# Side-chain changes in a nanobody against a carrier domain-containing protein

The starting design is a nanobody modelled against a mostly helical face of a carrier domain-containing protein.

Target sequence: MASETLVHSADPVDQHLVTVLQGKFEVAPEDIRPAATLEDLGLDSLAAVELYVTLQEQWQVPLDDSEANIGLTVQQVRDTVHRLRADSAGQGGTA

Starting nanobody: QWQLVESGGGLVQAGGSLRLSCTASGFTLSLYAVGWYRQTAGNEREWVALILGSGSTQYADSVKGRFTISRDNAKNTVYLQMNSLKPEDTAVYYCTALARIPGRPTEYYWGQGTPVTVSS

Structure prediction before any mutation:
């Protein structure tokens, strides 16, 4: 079965996302799966905005908080952060 | 020193209307997401409406079509227009802003609440 939680991921974005969802939003780590929506995880609409602002601050990426909504999946959130991090690097040269 | 101050609550008969105001001092509301929550006697805190810095709005299903959130930037004020009020809308209404003070994490900042009672 392919839809596993992010809790064992080695990816730093996933690790941070798990920490925030557990710590700020009291989400059980076993529920943090790619296909889960923010609504499935118990976030209301302002909580979804809070998540986006928190990710903006950590990763220094220009997440658009007007796009934060409870219908987003965990996969969509992680992919958006990764895409914006790549865009912010600008040169493709990473450490 | 920043503050959020709600006003406009009161007693109204079912089917009536009220307009709540949330005025900020010490910071600019239009930079942040601003929401209304309500809390009933059963300790239930419920999100009602949200306006983003962009001006985009969202509503809880229980109030869609009856409530409208709006903002007047010149007055640094967010409004909640409540129409077709029902007894189940009875609650203390709180305004909140999700704001970032430099050097601090992003946090919710709350007013003290304005009580609304809808009589049958």

Numbering runs sequentially along each chain, without an antibody scheme. The binder's framework residues Tyr37 and Trp47 meet the target stretch from Asp44 to Leu46. CDR2 lies against target Ser45, Leu46, Val49 and Ser66, while CDR3 reaches from Leu46 past Glu50 and Val53 to Glu57, which forms a salt bridge with binder Arg100.

All structures and binding effects here are computed, and none is measured. Each mutant is built on, and compared with, the best design so far: the incumbent.

## T96L

Binder Thr96, at the base of CDR3, grazes target Leu46. With leucine, predicted binding is much weaker. The model cannot place this mutant reliably, perhaps for lack of room.

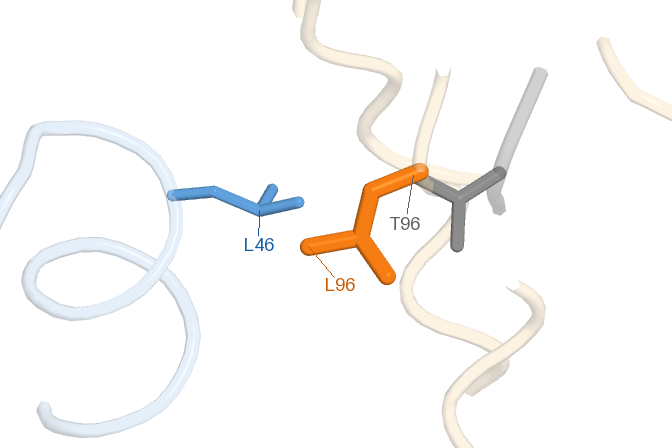
T96L beside target Leu46, with the old side chain gray, the new one orange and the target blue. Here and below, any dashes link polar atoms that lie close in one sampled model; some don't hold up in repeat predictions, and the text doesn't count them.

## A33P

In CDR1, Ala33 lightly contacts target Leu46 and Val49. Proline is favored by the calculation, and this mutant becomes the incumbent. Its ring rests against Val49, probably adding hydrophobic contact while stiffening the loop.

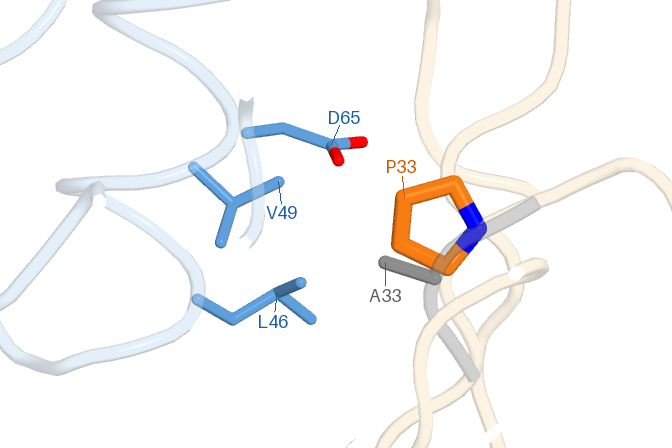
A33P with target Leu46, Val49 and Asp65.

## G35V

Gly35, also in CDR1, just reaches target Leu46. The valine mutant is far less likely to bind, by the model. No dependable complex emerges, suggesting that a side chain here crowds the space Leu46 occupies.

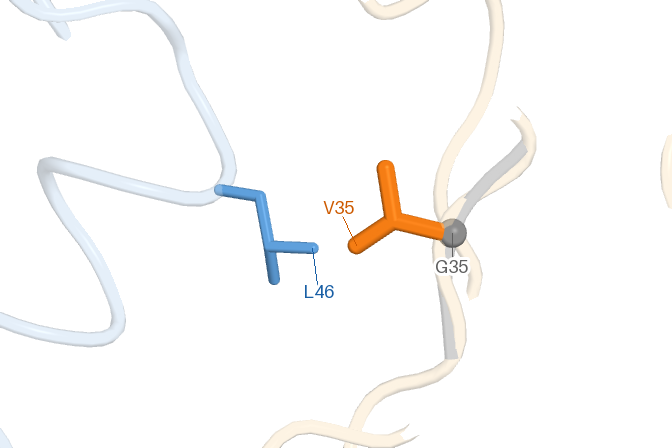
G35V overlaid on the incumbent's pose, near target Leu46.

## L50Y, G53P and Q58K

In CDR2, Leu50 lies against target Ser45 and Leu46, Gly53 has no lasting contact, and Gln58 hydrogen-bonds to target Ser45 and the Ala68 backbone. Predicted binding is improved, and all three changes are carried forward.

Tyr50 extends its coverage to target Val49, Lys58 only skims the surface, and binder Thr106 gains a backbone hydrogen bond with target Lys24. Broader aromatic packing may outweigh the lost glutamine bonds, but this mutant cannot apportion credit.

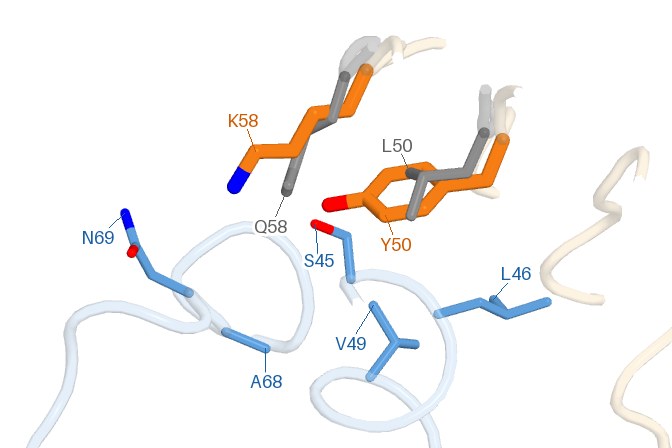
L50Y and Q58K with target Ser45, Leu46, Val49, Ala68 and Asn69.

## Y50L, K58Q and T106P

Binder Tyr50 covers target Ser45, Leu46 and Val49, and Lys58 skims Ser45, Ala68 and Asn69. Binder Thr106 touches target Val53 and hydrogen-bonds with Lys24 and Glu57. Together, the changes reduce predicted binding.

Gln58 regains its hydrogen bonds, but Leu50 loses Val49. Pro106 meets target Glu50 and Val53 without threonine's polar bonds, and binder Arg100 stops packing against Glu57. Any of these losses could contribute.

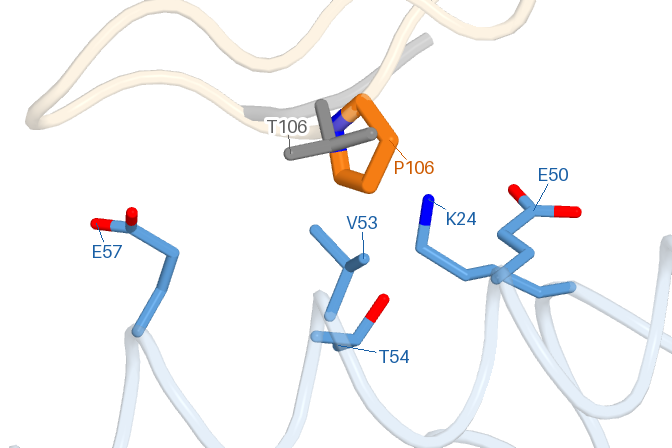
T106P with target Lys24, Glu50, Val53 and Glu57.

## G35L, L52Y and T106N

Binder Gly35 borders target Leu46, Leu52 rests on target Val49, Asp65 and Ser66, and Thr106 engages target Lys24, Val53 and Glu57. The calculation strongly disfavors this combination. It yields no trustworthy pose; added bulk at 35 or 52 is a plausible cause.

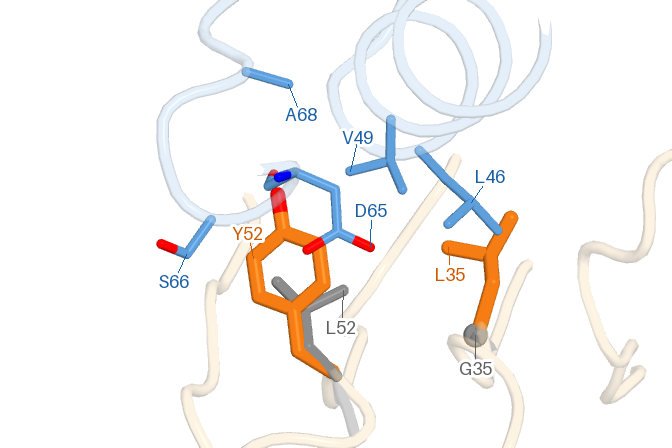
L52Y and G35L overlaid on the incumbent's pose, with target Leu46, Val49, Asp65 and Ser66.

## L98V

Leu98 of CDR3 sits against target Val49 and Glu50. Predicted binding is weaker with valine. The shorter side chain contacts target Leu46 and Glu50 but gives up Val49, which probably leaves the hydrophobic patch less well covered.

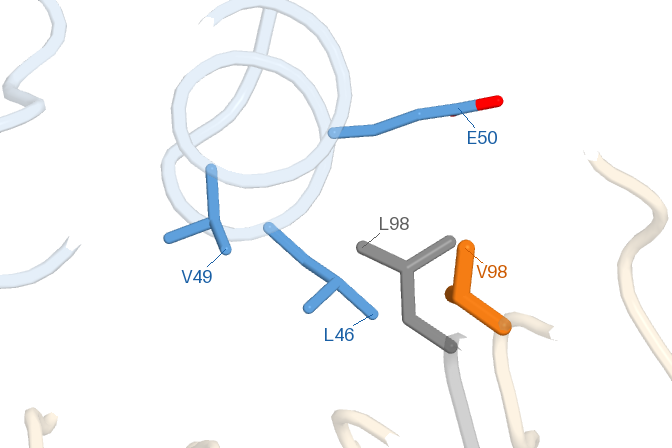
L98V with target Leu46, Val49 and Glu50.

## G35L, L98M and P105H

Binder Gly35 lies near target Leu46, Leu98 contacts target Val49 and Glu50, and Pro105 has no consistent partner. Predicted binding is greatly reduced. With no credible complex to inspect, I suspect crowding at 35, although the changes are not separated here.

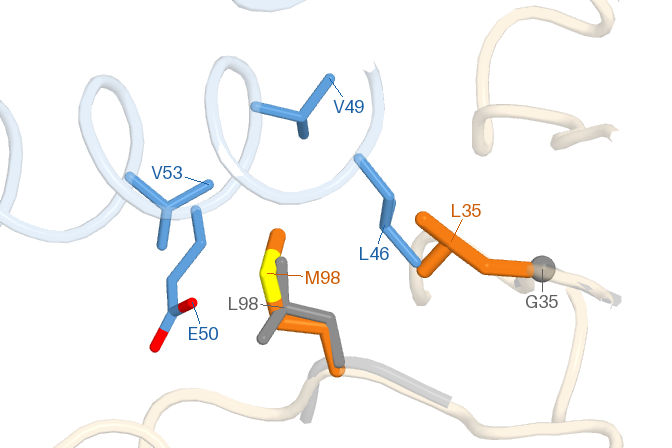
L98M and G35L overlaid on the incumbent's pose, with target Leu46, Val49, Glu50 and Val53.

## K58Q

Binder Lys58 makes only glancing contact with target Ser45, Ala68 and Asn69. Glutamine leaves predicted binding much weaker. It merely brushes target Ser66, while in CDR3, Arg100 loses its packing against Glu57 and Thr106 loses Lys24 and Val53.

Glutamine's hydrogen bonds, present alongside binder Leu50, are absent alongside Tyr50, so its effect may depend on that neighbor. Lysine's own light contacts do not explain so large a difference.

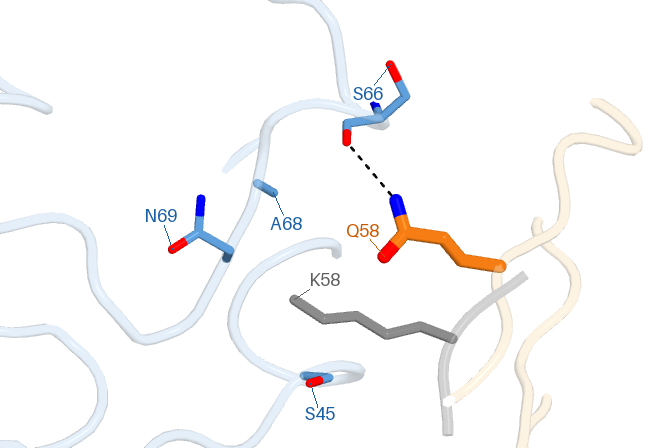
K58Q with target Ser45, Ser66, Ala68 and Asn69.

## G35R, L52Y and L98Y

Binder Gly35 adjoins target Leu46, while Leu52 and Leu98 both press on target Val49. By the model, this mutant is much less likely to bind. Its placement is uncertain, and three larger side chains may simply overfill the interface.

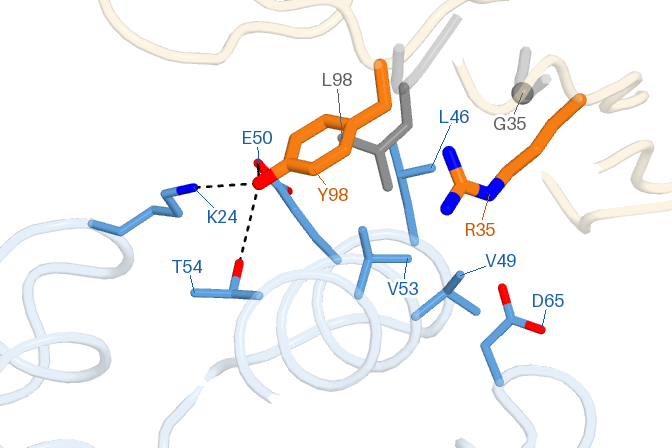
L98Y and G35R amid target residues including Leu46, Val49, Glu50 and Val53.

## T106D

Binder Thr106 leans on target Val53 and hydrogen-bonds with Lys24 and Glu57. Aspartate is predicted to be about neutral, so the incumbent stays. Asp106 trades those interactions for packing and a salt bridge with Lys24, and binder Tyr108 loses its packing with target Leu46. Gains and losses apparently cancel.

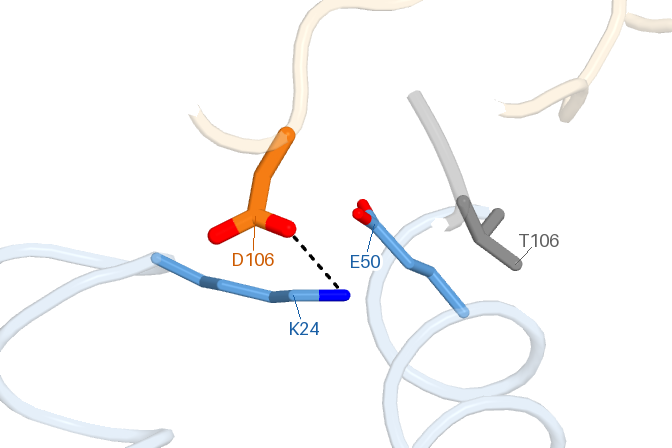
T106D with target Lys24 and Glu50, the old binder overlaid on the new pose.

## G35L

Binder Gly35, at the edge of target Leu46, now changes to leucine alone. The change is predicted to be strongly deleterious. As with valine, no reliable pose forms, consistent with a lack of space. This change could by itself account for the earlier combinations containing it.

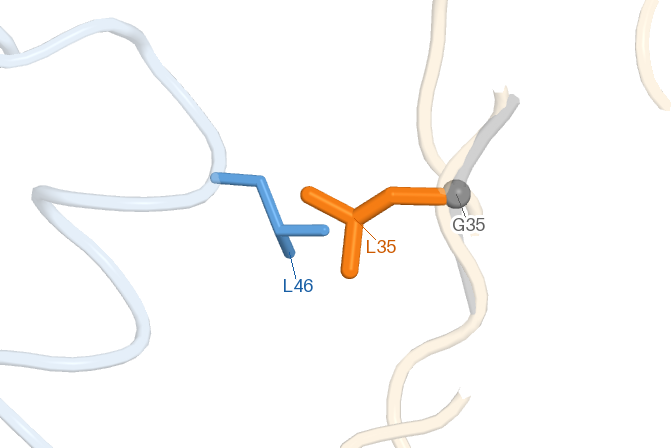
G35L overlaid on the incumbent's pose, near target Leu46.

## P33E, L98I and Y108R

Binder Pro33 and Leu98 share target Val49, with Leu98 also touching Glu50. Binder Tyr108 lies on target Leu46 and Glu50, hydrogen-bonding to the latter. This set is heavily disfavored by the calculation. The model settles on no clear arrangement. A carboxylate beside hydrophobic Val49 could be costly, but no single change can be blamed.

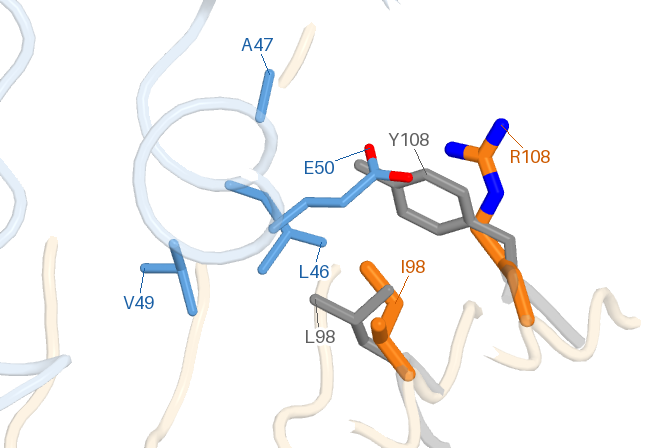
Y108R and L98I overlaid on the incumbent's pose, with target Leu46, Ala47, Val49 and Glu50.

## L52F

Binder Leu52 fits against target Val49, Asp65 and Ser66. Phenylalanine sharply reduces predicted binding. The complex is no longer well defined, as in both mutants carrying Tyr52, so this site probably cannot accommodate an aromatic ring.

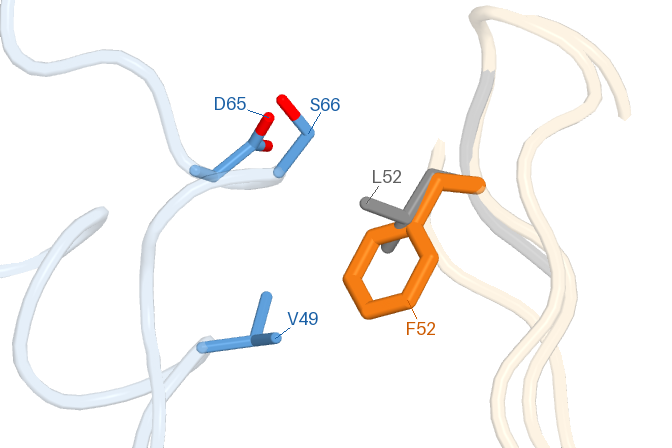
L52F overlaid on the incumbent's pose, with target Val49, Asp65 and Ser66.

## G35F, K58E and Y108W

Binder Gly35 and Tyr108 both neighbor target Leu46, Tyr108 also bonds to Glu50, and Lys58 grazes target Ser45, Ala68 and Asn69. Predicted binding is far weaker. No convincing pose results. Losing Gly35 may suffice, so we learn little about the other changes.

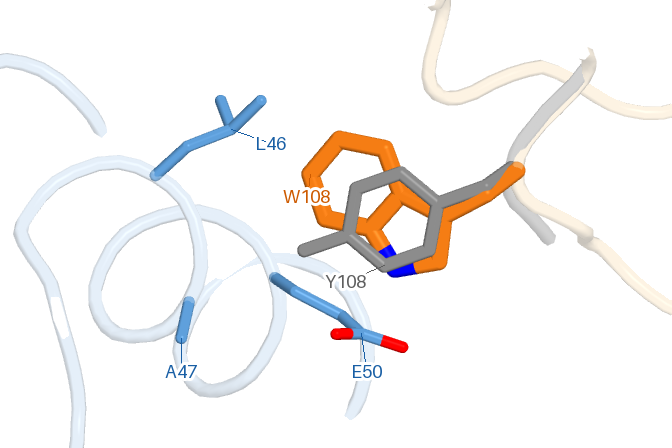
Y108W overlaid on the incumbent's pose, with target Leu46, Ala47 and Glu50.

## Y50V

Binder Tyr50 spans target Ser45, Leu46 and Val49. Valine is strongly disfavored by the calculation. It scarcely reaches Ser45 and Leu46, and although binder Lys58 gains a hydrogen bond to the target's Ser66 backbone, CDR3 loses contacts with Lys24, Val53 and Glu57. A larger side chain at 50 may help seat the whole nanobody.

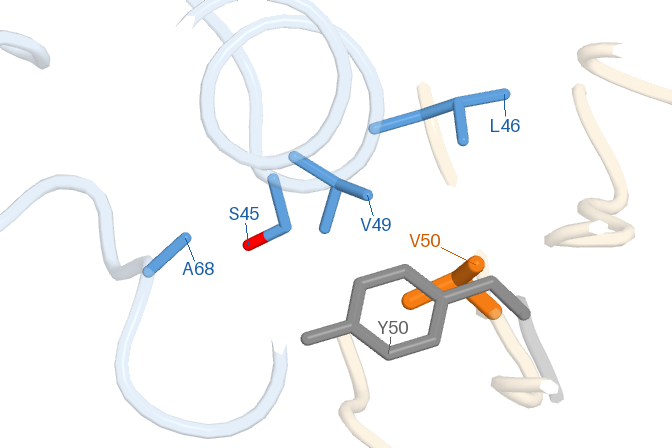
Y50V with target Ser45, Leu46, Val49 and Ala68.

## T106N

Binder Thr106 contacts target Lys24, Val53 and Glu57. With asparagine, predicted binding is essentially unchanged, and threonine is retained. Asn106 only brushes target Lys24, Glu50, Val53 and Thr54, and binder Arg100 loses its packing against Glu57. As with aspartate, threonine's particular contacts seem dispensable.

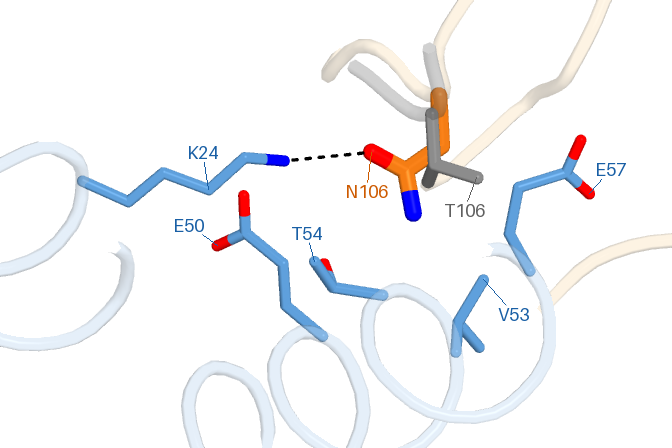
T106N with target Lys24, Glu50, Val53, Thr54 and Glu57.

## Y108R

Binder Tyr108 rests on target Leu46 and Glu50 and hydrogen-bonds to Glu50. Predicted binding is stronger with arginine, making this the new incumbent. Arg108 keeps both packing contacts and forms a salt bridge with Glu50, so charge complementarity is the likely gain. The earlier combination containing it presumably suffered from P33E, L98I or their interplay.

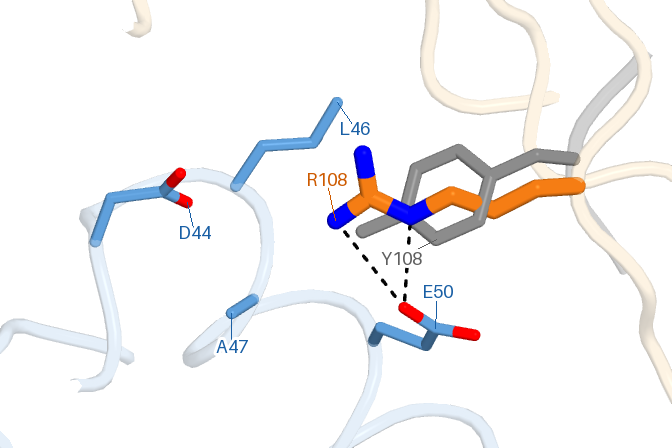
Y108R with target Asp44, Leu46, Ala47 and Glu50.

## The final design: A33P, L50Y, G53P, Q58K and Y108R

The best design overall has a confidently modelled interface and far stronger predicted binding than the start.

Final sequence: QWQLVESGGGLVQAGGSLRLSCTASGFTLSLYPVGWYRQTAGNEREWVAYILPSGSTKYADSVKGRFTISRDNAKNTVYLQMNSLKPEDTAVYYCTALARIPGRPTERYWGQGTPVTVSS

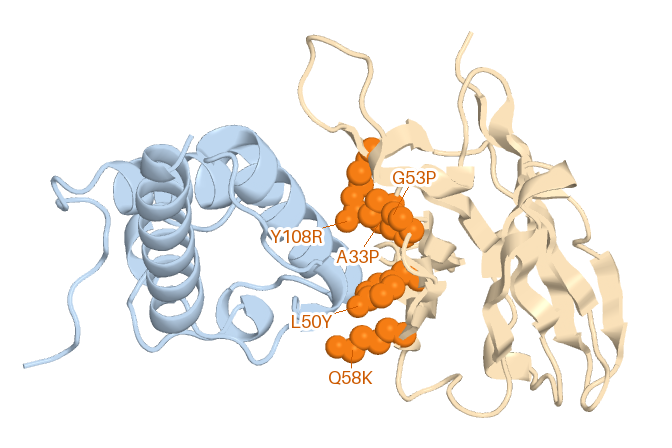
The final complex, with the target pale blue, the binder pale orange and side chains that differ from the start as orange spheres.

## What this target wants

The predictions favor a close-fitting cover over target Leu46 and Val49, built from binder Pro33, Tyr50, Leu52 and Leu98, with glycine at 35 apparently leaving room. Framework Tyr37 and Trp47 contact the region around target Asp44, though neither is varied. Alongside Tyr50, lysine at 58 is much preferred to glutamine.

Around that core, the modelled interface pairs binder Arg108 with target Glu50, and the unvaried Arg100 with target Glu57. Binder position 106 accepts small polar residues: threonine, aspartate or asparagine.

The calculations argue against any side chain at binder position 35, leucine at 96, an aromatic ring at 52, and shortening 50 or 98 to valine. At this core, they favor side chains of matching size over those that are merely hydrophobic.